A lysine lodged in an acidic loop, with two glutamates directly after it, was the most distinctive residue of this site on a lipoyl-binding domain-containing protein from Micrococcales. The binder was an antibody Fv. All structures and outcomes here were computed, and none was measured experimentally.

Target sequence: MDVILTKELLGDDEEADLGEWLVEDGSTVTEGQAIASLETSKLVSELVAPAAGVITFKKEEGDLVELDEVIATIA

Starting design: VH: QVQLVQSGAEVKKPGASVKVSCKASGYTFENHYLHWVRQAPGQGLEWMGRIDVYSGITKYAPRLQDRVTMTRDTSTSTVYMELSSLRSEDTAVYYCARLNIKGESYWGQGTTVTVSS VL: DVVMTQSPLSLPVTLGQPASISCKSSQSLLGASGKNALNWFQQRPGQSPRRLIYEASNRVSGVPDRFSGSGSGTDFTLKISRVEAEDVGVYYCMQTLQSPFTFGQGTRLEIK

Computed backbone of the complex, before any changes:
């Protein structure tokens, strides 16, 4: 399952900085668990896991991520 | 050891296209962006764009958006940059780079593209 | 686009002396978390660039501690405390706050 940077998360912005991972790569997460922080020039918000499973990172801290890009996968 | 190896030098005429390859090794190819940066002779660096290797989603510099295309082939761990409608001002060294926003960057050796009539 | 302006563009330095390079951005590079999206790169003659500094002041692993970065918002500085012969090259600041990423014009450091 792809964890995607959606328009709902970005609002009016087209890109966000992946500030930090709040979980470990390869760990087990639960649905709704905060997994990363996202930041624009104005706001810091949380990315949550859309499902339970083992998370695999597809981006690094500090990456500038665009709309619809995959940040992680959960399996 | 991360390594980016680019295709060889190209000589092109105005109006043609060029496609430069960048073969990656030493890391999980689809977990990182690859960026393209060029440098005209005696001049500074210009960011051209990047590709998210996993999704194939691209972001291009607006100045180049109409002429540049970046693609990837995960089976060969290779990213391609194609620049069309070449002009003399496109004469430059073209670099692919893995630019972690934090920490170490990794760069290809550069590919010289010369556009002359 | 964020315009990055470096000064000086040419910097002749005596071996063993300090060097300082200024970079100014057309808008603040300070993100919501208080981190500046400002990088410094070095390009030695005939080589590909390499990053020295990220987030304005964090030295990349393996970069000598004589290199330091400082500044916030729109004004940034790269310092070399004691210039060595291998420091010859061109230095670029680059912002990564927003696309397109943009570089300063470069500062050519030479030994006089």
């Amino acid at each position: 399952m792809d964890v995607i940077l959606t328009k709902e998360l970005l609002g009016d912005d087209e890109e966000a900085d992946l500030g930090e991972w709040l979980v470990e790569d390869g760990s087990t997460v639960t649905e709704g668990q905060a997994i990363a922080s996202l930041e624009t020039s104005k706001l810091v918000s949380e990315l949550v896991a859309p499902a339970a499973g083992v998370i695999t990172f597809k981006k690094e801290e500090g990456d500038l991520v665009e709309l619809d890009e995959v940040i992680a996968t959960i399996a | 050891q991360v390594q980016l190896v680019q295709s060889g030098a190209e000589v092109k005429k105005p109006g043609a296209s060029v496609k430069v390859s960048c073969k990656a090794s030493g890391y999980t190819f689809e977990n990182h962006y690859l960026h393209w940066v060029r440098q005209a002779p005696g001049q500074g660096l210009e960011w051209m764009g990047r590709i998210d290797v996993y999704s194939g989603i691209t972001k291009y510099a607006p100045r180049l958006q109409d002429r540049v295309t970046m693609t990837r082939d995960t089976s060969t761990s290779t990213v391609y940059m194609e620049l069309s409608s070449l002009r003399s001002e496109d004469t430059a060294v073209y670099y692919c780079a893995r630019l972690n926003i934090k920490g170490e960057s990794y760069w290809g050796q550069g590919t010289t593209v010369t556009v002359s009539s | 686009d964020v315009v990055m302006t470096q000064s000086p563009l040419s910097l002749p330095v005596t071996l063993g002396q300090p060097a300082s390079i200024s970079c100014k951005s057309s808008q603040s590079l300070l993100g919501a978390s208080g981190k500046n999206a400002l990088n410094w790169f070095q390009q030695r003659p005939g080589q590909s660039p390499r990053r020295l500094i990220y987030e304005a002041s964090n030295r990349v692993s393996g970069v000598p501690d004589r290199f330091s970065g400082s500044g916030s918002g729109t004004d940034f500085t790269l310092k070399i405390s004691r210039v060595e012969a291998e420091d010859v090259g061109v230095y670029y600041c680059m912002q990564t706050l927003q696309s397109p990423f943009t570089f300063g014009q470069g500062t050519r450091l030479e030994i006089k």

Binder residues carry HC or LC for heavy or light chain, numbered sequentially along each, and residues without a prefix are the target's. That lysine, target K59, began in a salt bridge with HC D52, with HC Y33 lying against it. HC R50 paired with E66 and E69, CDR-H3 ran along E60 to D63, and the light chain reached E15 and E39.

Round 1 tried HC K102->Y + LC S99->D, and the pair was predicted to be severely damaging. The binder's lysine had rested against E61 and G62, while the serine's backbone had hydrogen-bonded to E15. The variant could not be placed reliably on the target. Removing a positive charge and adding a negative one plausibly both disfavored this acidic surface, though their effects could not be separated.

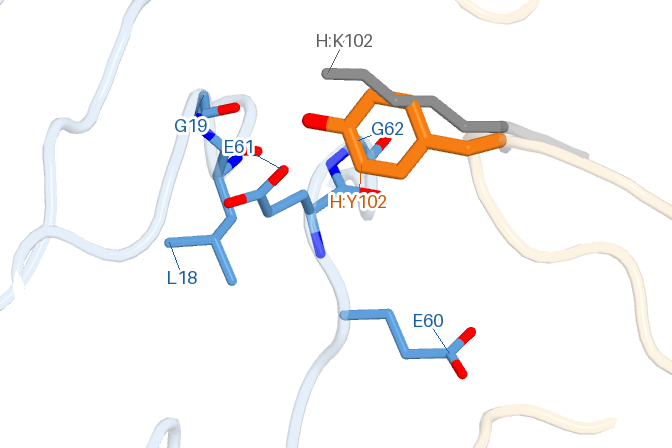
HC K102->Y is laid onto the earlier pose near target E60, E61 and G62, with the old side chain gray, the new one orange and the target's residues blue. In every panel, a dashed line is a polar contact in that particular model; some don't hold up in repeat predictions, and the text doesn't count them.

With HC R50->Y + HC S55->Y in round 2, predicted affinity was much lower. Within CDR-H2, the arginine had bridged to E66 and E69 and hydrogen-bonded to the L64 backbone, whereas the serine only grazed E69. No dependable binding mode emerged. Tyrosine cannot form those salt bridges, and the new rings may also have crowded the loop.

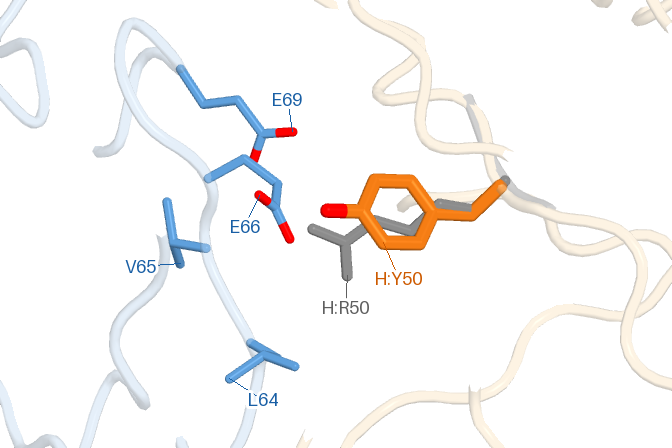
HC R50->Y is overlaid on the earlier pose beside target L64, V65, E66 and E69.

Round 3 made the single change HC D52->Y, which was predicted to destabilize the complex greatly, so the starting design remained the current lead. The aspartate had paired with target K59 despite sitting close to the like charge of E69. Tyrosine left the docking uncertain, suggesting that relief of that repulsion could not pay for a lost salt bridge and a much bulkier side chain.

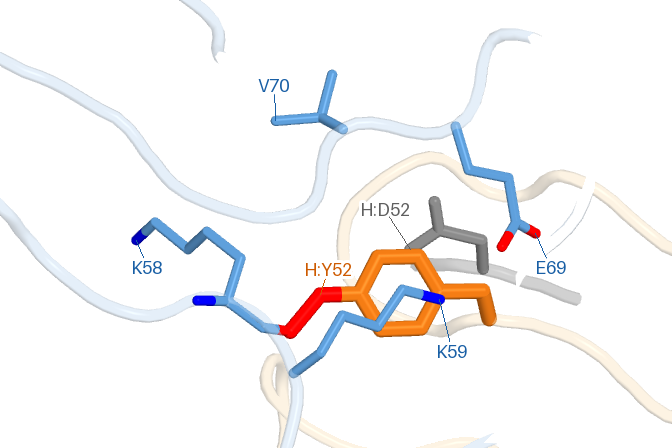
HC D52->Y is shown among target K58, K59, E69 and V70.

In round 4, LC A37->Y improved the modelled interface and gave a new current lead. Alanine at this CDR-L1 position had made no lasting contact, but tyrosine reached D17 and E39, lying against and hydrogen-bonding to both. A longer side chain with a donor probably suited these carboxylates. Elsewhere, HC N100 gained a hydrogen bond to the E61 backbone, while those from HC R50 to L64 and HC Y54 to D2 were lost.

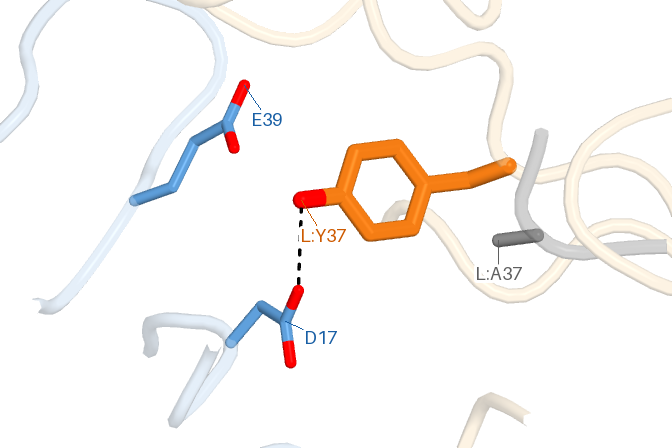
LC A37->Y is shown with target D17 and E39.

Round 5 combined HC K102->L + LC S33->H and was far inferior by the score. In the current lead, the lysine hydrogen-bonded to the G19 backbone and lay along E61 and G62, and the serine held E39 through both backbone and side chain. The variant had no trustworthy placement. Leucine offers neither the charge nor the donor of lysine, although the histidine may have shared the blame.

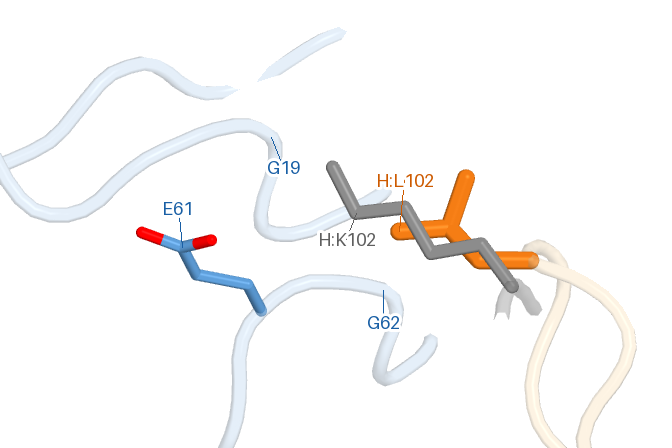
HC K102->L appears beside target G19, E61 and G62.

HC R50->K + LC S99->T, in round 6, was predicted to be advantageous, and both changes were carried forward. Lysine kept the salt bridge to E66, gave up the one to E69 and restored the hydrogen bond to the L64 backbone. In CDR-L3, threonine preserved serine's hydrogen bonds to E15 and added close packing there, presumably through its methyl group. Either conservative change could have refined the fit.

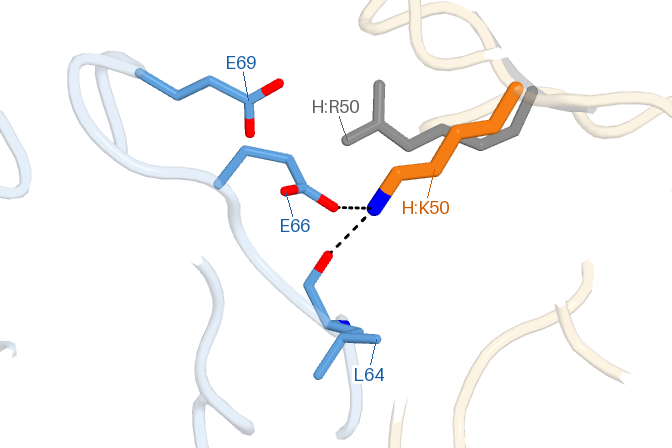
HC R50->K is drawn with target L64, E66 and E69.

Round 7 introduced HC N100->A, and the modelled interface deteriorated sharply. This CDR-H3 asparagine had hydrogen-bonded to E60 and the E61 backbone while resting on G62. Alanine managed only a faint contact with S41, and HC D52 lost its packing against E69. The amide seemed to help seat CDR-H3 on the acidic loop in a way a methyl group could not.

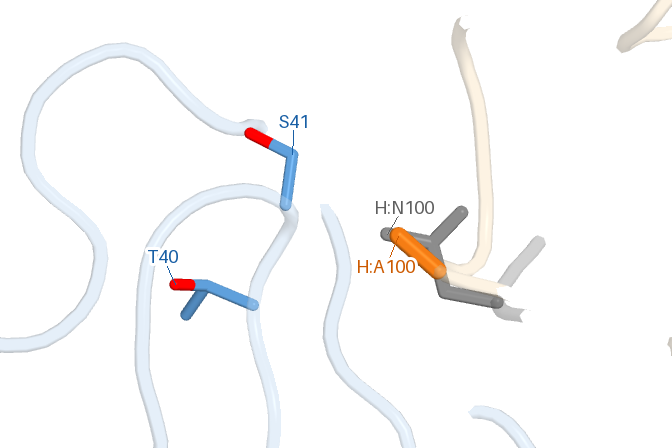
HC N100->A is shown near target T40 and S41, with the old binder laid onto the new pose.

Round 8, HC K102->H, gave much lower predicted affinity. The lysine had by now added a salt bridge with E61 to its G19 hydrogen bond and its packing. Histidine merely brushed E61, the binder shifted, and HC Y33 lost its hydrogen bond to the L64 backbone. As this change came alone, it pointed to a need for lysine's reach and charge, which a shorter, mostly neutral ring lacks.

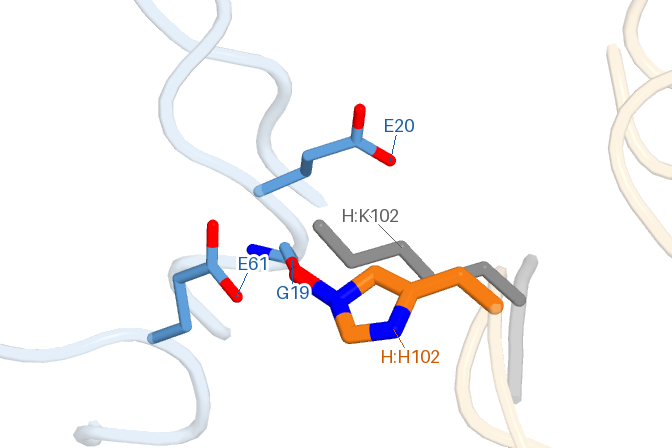
HC K102->H is shown near target G19, E20 and E61, with the old binder superposed on the new pose.

In round 9, HC N100->L + LC G31->Q was predicted to be highly damaging. The asparagine had made its polar contacts with E60 and E61, while the glycine had skimmed E39, T40 and S41. No clear binding orientation survived. Leucine is close to asparagine in size but its side chain cannot hydrogen-bond, which fitted the alanine result, although crowding by the glutamine remained possible.

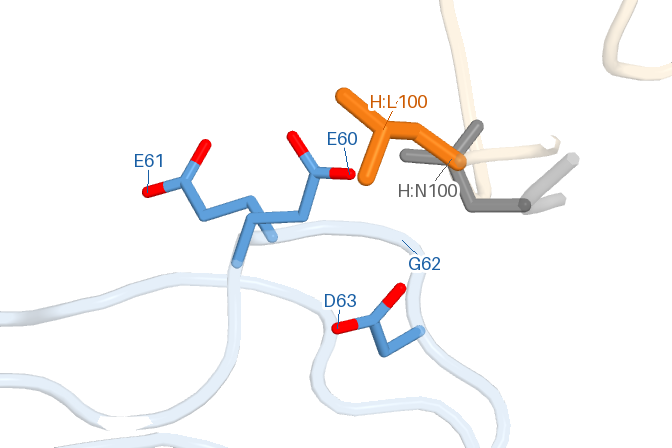
HC N100->L is laid onto the earlier pose along target E60, E61, G62 and D63.

Round 10 paired LC G34->N + LC T99->R and was inferior by the score. LC position 34 stayed at the fringe of E39. The arginine kept the backbone hydrogen bond to E15 and replaced threonine's side-chain contacts with salt bridges to E14, E15 and E66. However, HC K59 lost its own bridges to E15 and E66, so the new charge may largely have competed for partners the binder already held.

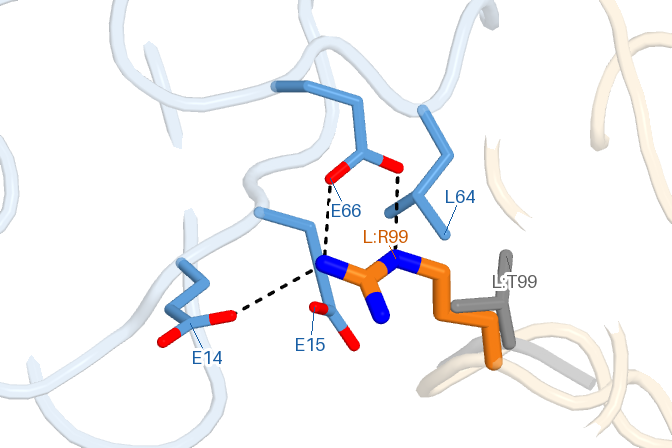
LC T99->R is shown among target E14, E15, L64 and E66.

HC N100->D, the change in round 11, was predicted to destabilize the complex severely, and no reliable geometry was obtained. Aspartate preserves asparagine's shape but exchanges its donor group for a negative charge. Facing E60 and the E61 backbone, it would probably lose hydrogen bonding and be repelled as well.

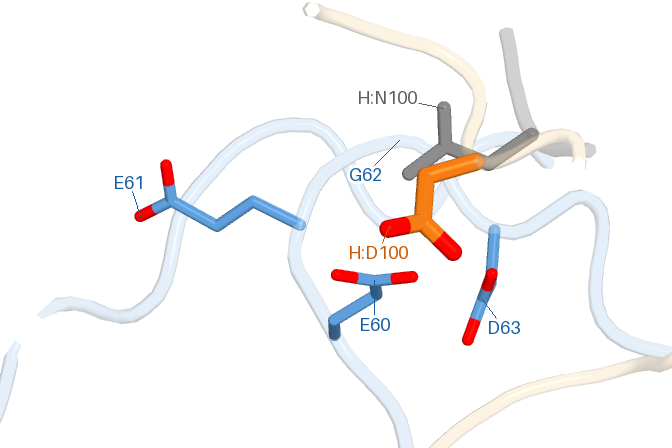
HC N100->D is overlaid on the earlier pose beside target E60, E61, G62 and D63.

Round 12 tested LC S33->R, which was predicted to be tolerated but was not kept. The backbone hydrogen bond to E39 persisted, and the side-chain one gave way to a hydrogen bond with target S37 and packing against E39 and V44. The arginine formed no salt bridge, and the exchange appeared roughly even.

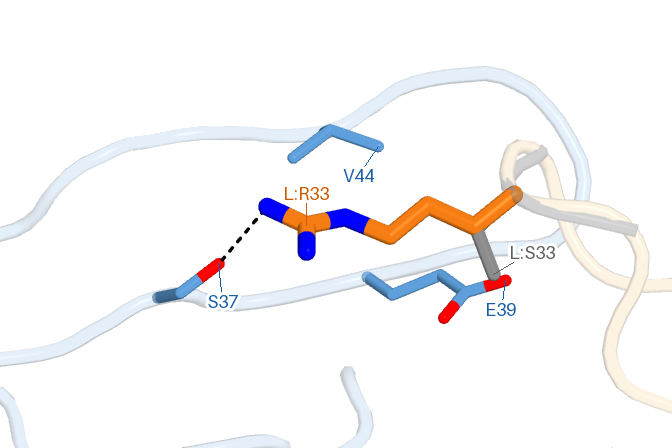
LC S33->R is drawn with target S37, E39 and V44.

After HC Y33->K + LC T99->N in round 13, predicted affinity was about the same, and the current lead stood. In CDR-H1, lysine retained tyrosine's contacts with target K59, D63 and the L64 backbone, lost V65, and turned the E69 hydrogen bond into a salt bridge. The asparagine kept its backbone bond to E15 but directed its side chain to E66. Each seemed a workable substitute, though opposing effects could have cancelled.

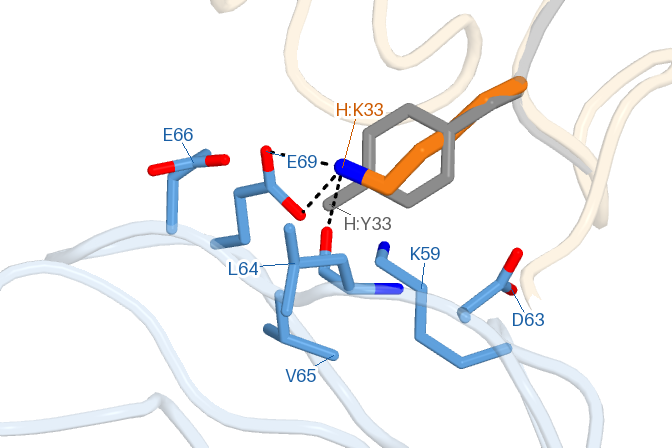
HC Y33->K appears with target K59, D63, L64, V65, E66 and E69.

Round 14 brought HC V53->P + LC Y37->H, which was superior by the score and became the current lead. Histidine still lay against D17 and hydrogen-bonded to E39, but lacked tyrosine's bond to D17. Neither residue at HC position 53 made steady contact with the target. Hydrogen bonds formed from HC N31 to K58 and HC Y54 to D2, while HC N100 lost its bond to the E61 backbone. Proline may have shaped CDR-H2 favorably, but the contacts at the changed positions did not explain the gain.

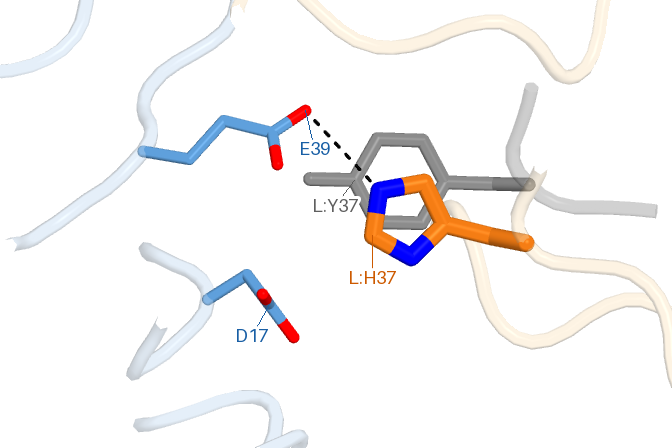
LC Y37->H is shown beside target D17 and E39.

With HC D52->G + LC G31->A in round 15, the modelled interface deteriorated drastically. The aspartate had bridged to target K59 and rested against E69, whereas LC G31 had only a glancing contact with E39. The variant found no convincing position. Loss of the salt bridge was the likelier cause, perhaps compounded by glycine loosening CDR-H2, but neither change was tested alone.

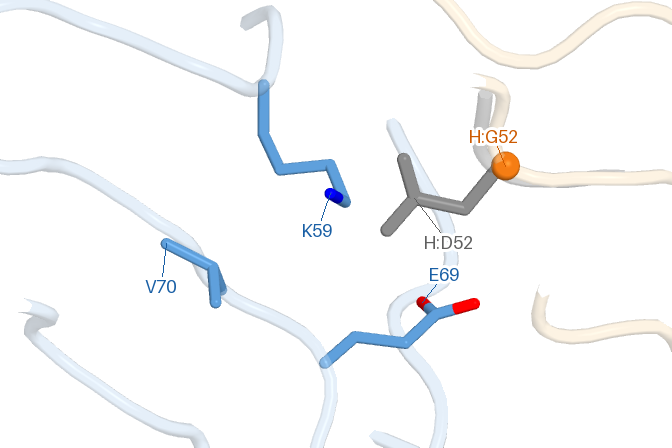
HC D52->G is laid onto the earlier pose near target K59, E69 and V70.

Round 16 tried HC D52->N + HC R98->N, and predicted affinity was far lower. The complex again could not be modelled with confidence. Asparagine would keep the aspartate's size but not its ionic pairing with target K59, hinting that charge mattered here. The arginine had only skirted E60, yet it might have supported CDR-H3 or attracted the acidic surface from a distance.

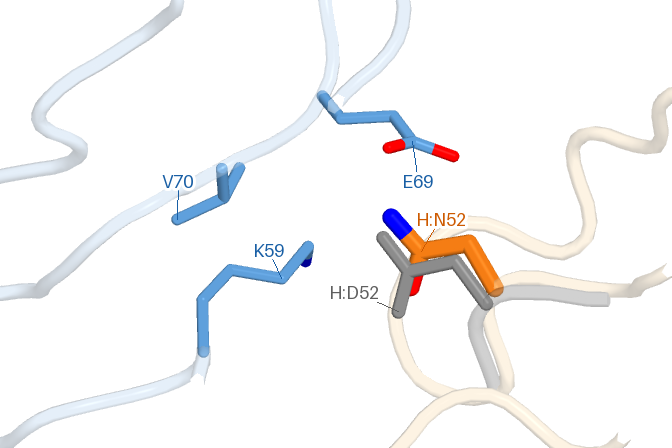
HC D52->N is superposed on the earlier pose with target K59, E69 and V70.

In round 17, HC K50->R + LC T99->S restored two starting residues and was predicted to be damaging. Arginine regained the E69 salt bridge and kept those contacts with L64 and E66 that were polar, but serine held E15 through its backbone alone. HC K59 also lost its bridge to E15, and HC I57 came away from D68. This agreed with round 6, again without showing which position mattered more.

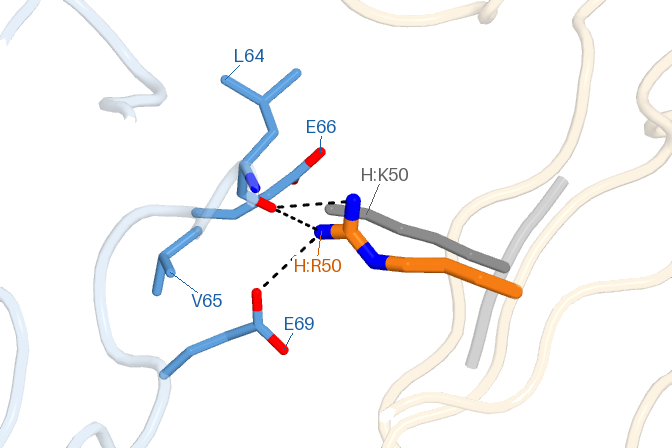
HC K50->R is drawn with target L64, V65, E66 and E69.

Round 18, HC R98->S + HC N100->S, was far inferior by the score. HC position 98 lost its marginal contact with E60, while serine at HC position 100 lay against E60 as asparagine had and even hydrogen-bonded to it. These local contacts hardly explained the result. The loss of hydrogen bonds from HC N31 to K58 and HC Y54 to D2 suggested a wider disturbance of the heavy-chain loops.

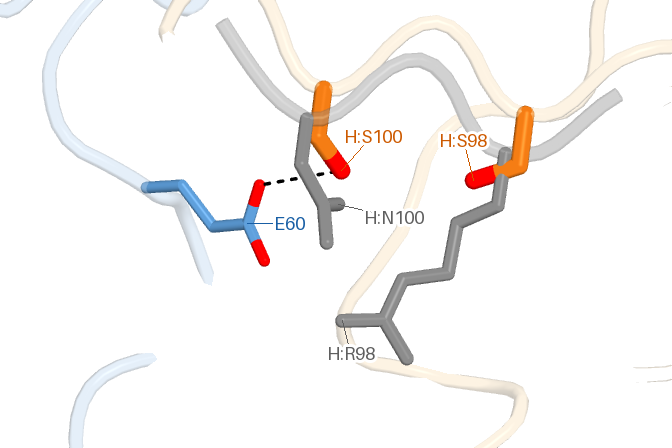
HC R98->S + HC N100->S is shown with target E60.

The best design overall came from round 14. It differed from the start by HC R50->K + HC V53->P + LC A37->H + LC S99->T, was far superior to it by the score, and had a confidently modelled interface.

Final design: VH: QVQLVQSGAEVKKPGASVKVSCKASGYTFENHYLHWVRQAPGQGLEWMGKIDPYSGITKYAPRLQDRVTMTRDTSTSTVYMELSSLRSEDTAVYYCARLNIKGESYWGQGTTVTVSS VL: DVVMTQSPLSLPVTLGQPASISCKSSQSLLGASGKNHLNWFQQRPGQSPRRLIYEASNRVSGVPDRFSGSGSGTDFTLKISRVEAEDVGVYYCMQTLQTPFTFGQGTRLEIK

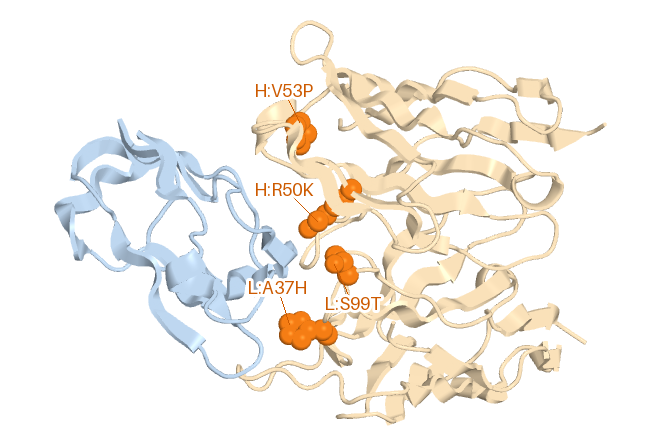
The whole final complex is shown with the target pale blue, the binder pale orange and the side chains that differ from the start as orange spheres.

The predictions favored a binder that met this acidic surface with well-placed donors and positive charges, plus an acid opposite target K59. The positions that appeared to carry the interface were HC D52 at that lysine, HC N100 with its neutral amide beside E60, and HC K102 with its long cationic side chain at E61. Around them, the models preferred lysine at HC 50 for E66 and the L64 backbone together with threonine at LC 99 for E15. They also favored a hydrogen-bonding ring at LC 37 for D17 and E39, best as histidine accompanied by proline at HC 53. LC 33 accepted arginine, and HC 33 accepted lysine in a paired change.

The changes to avoid, by these predictions, were replacing the aspartate at HC 52, putting a nonpolar or acidic side chain at HC 100, trading the lysine at HC 102 for a neutral residue, and adding an arginine where another binder side chain already held the target's carboxylates.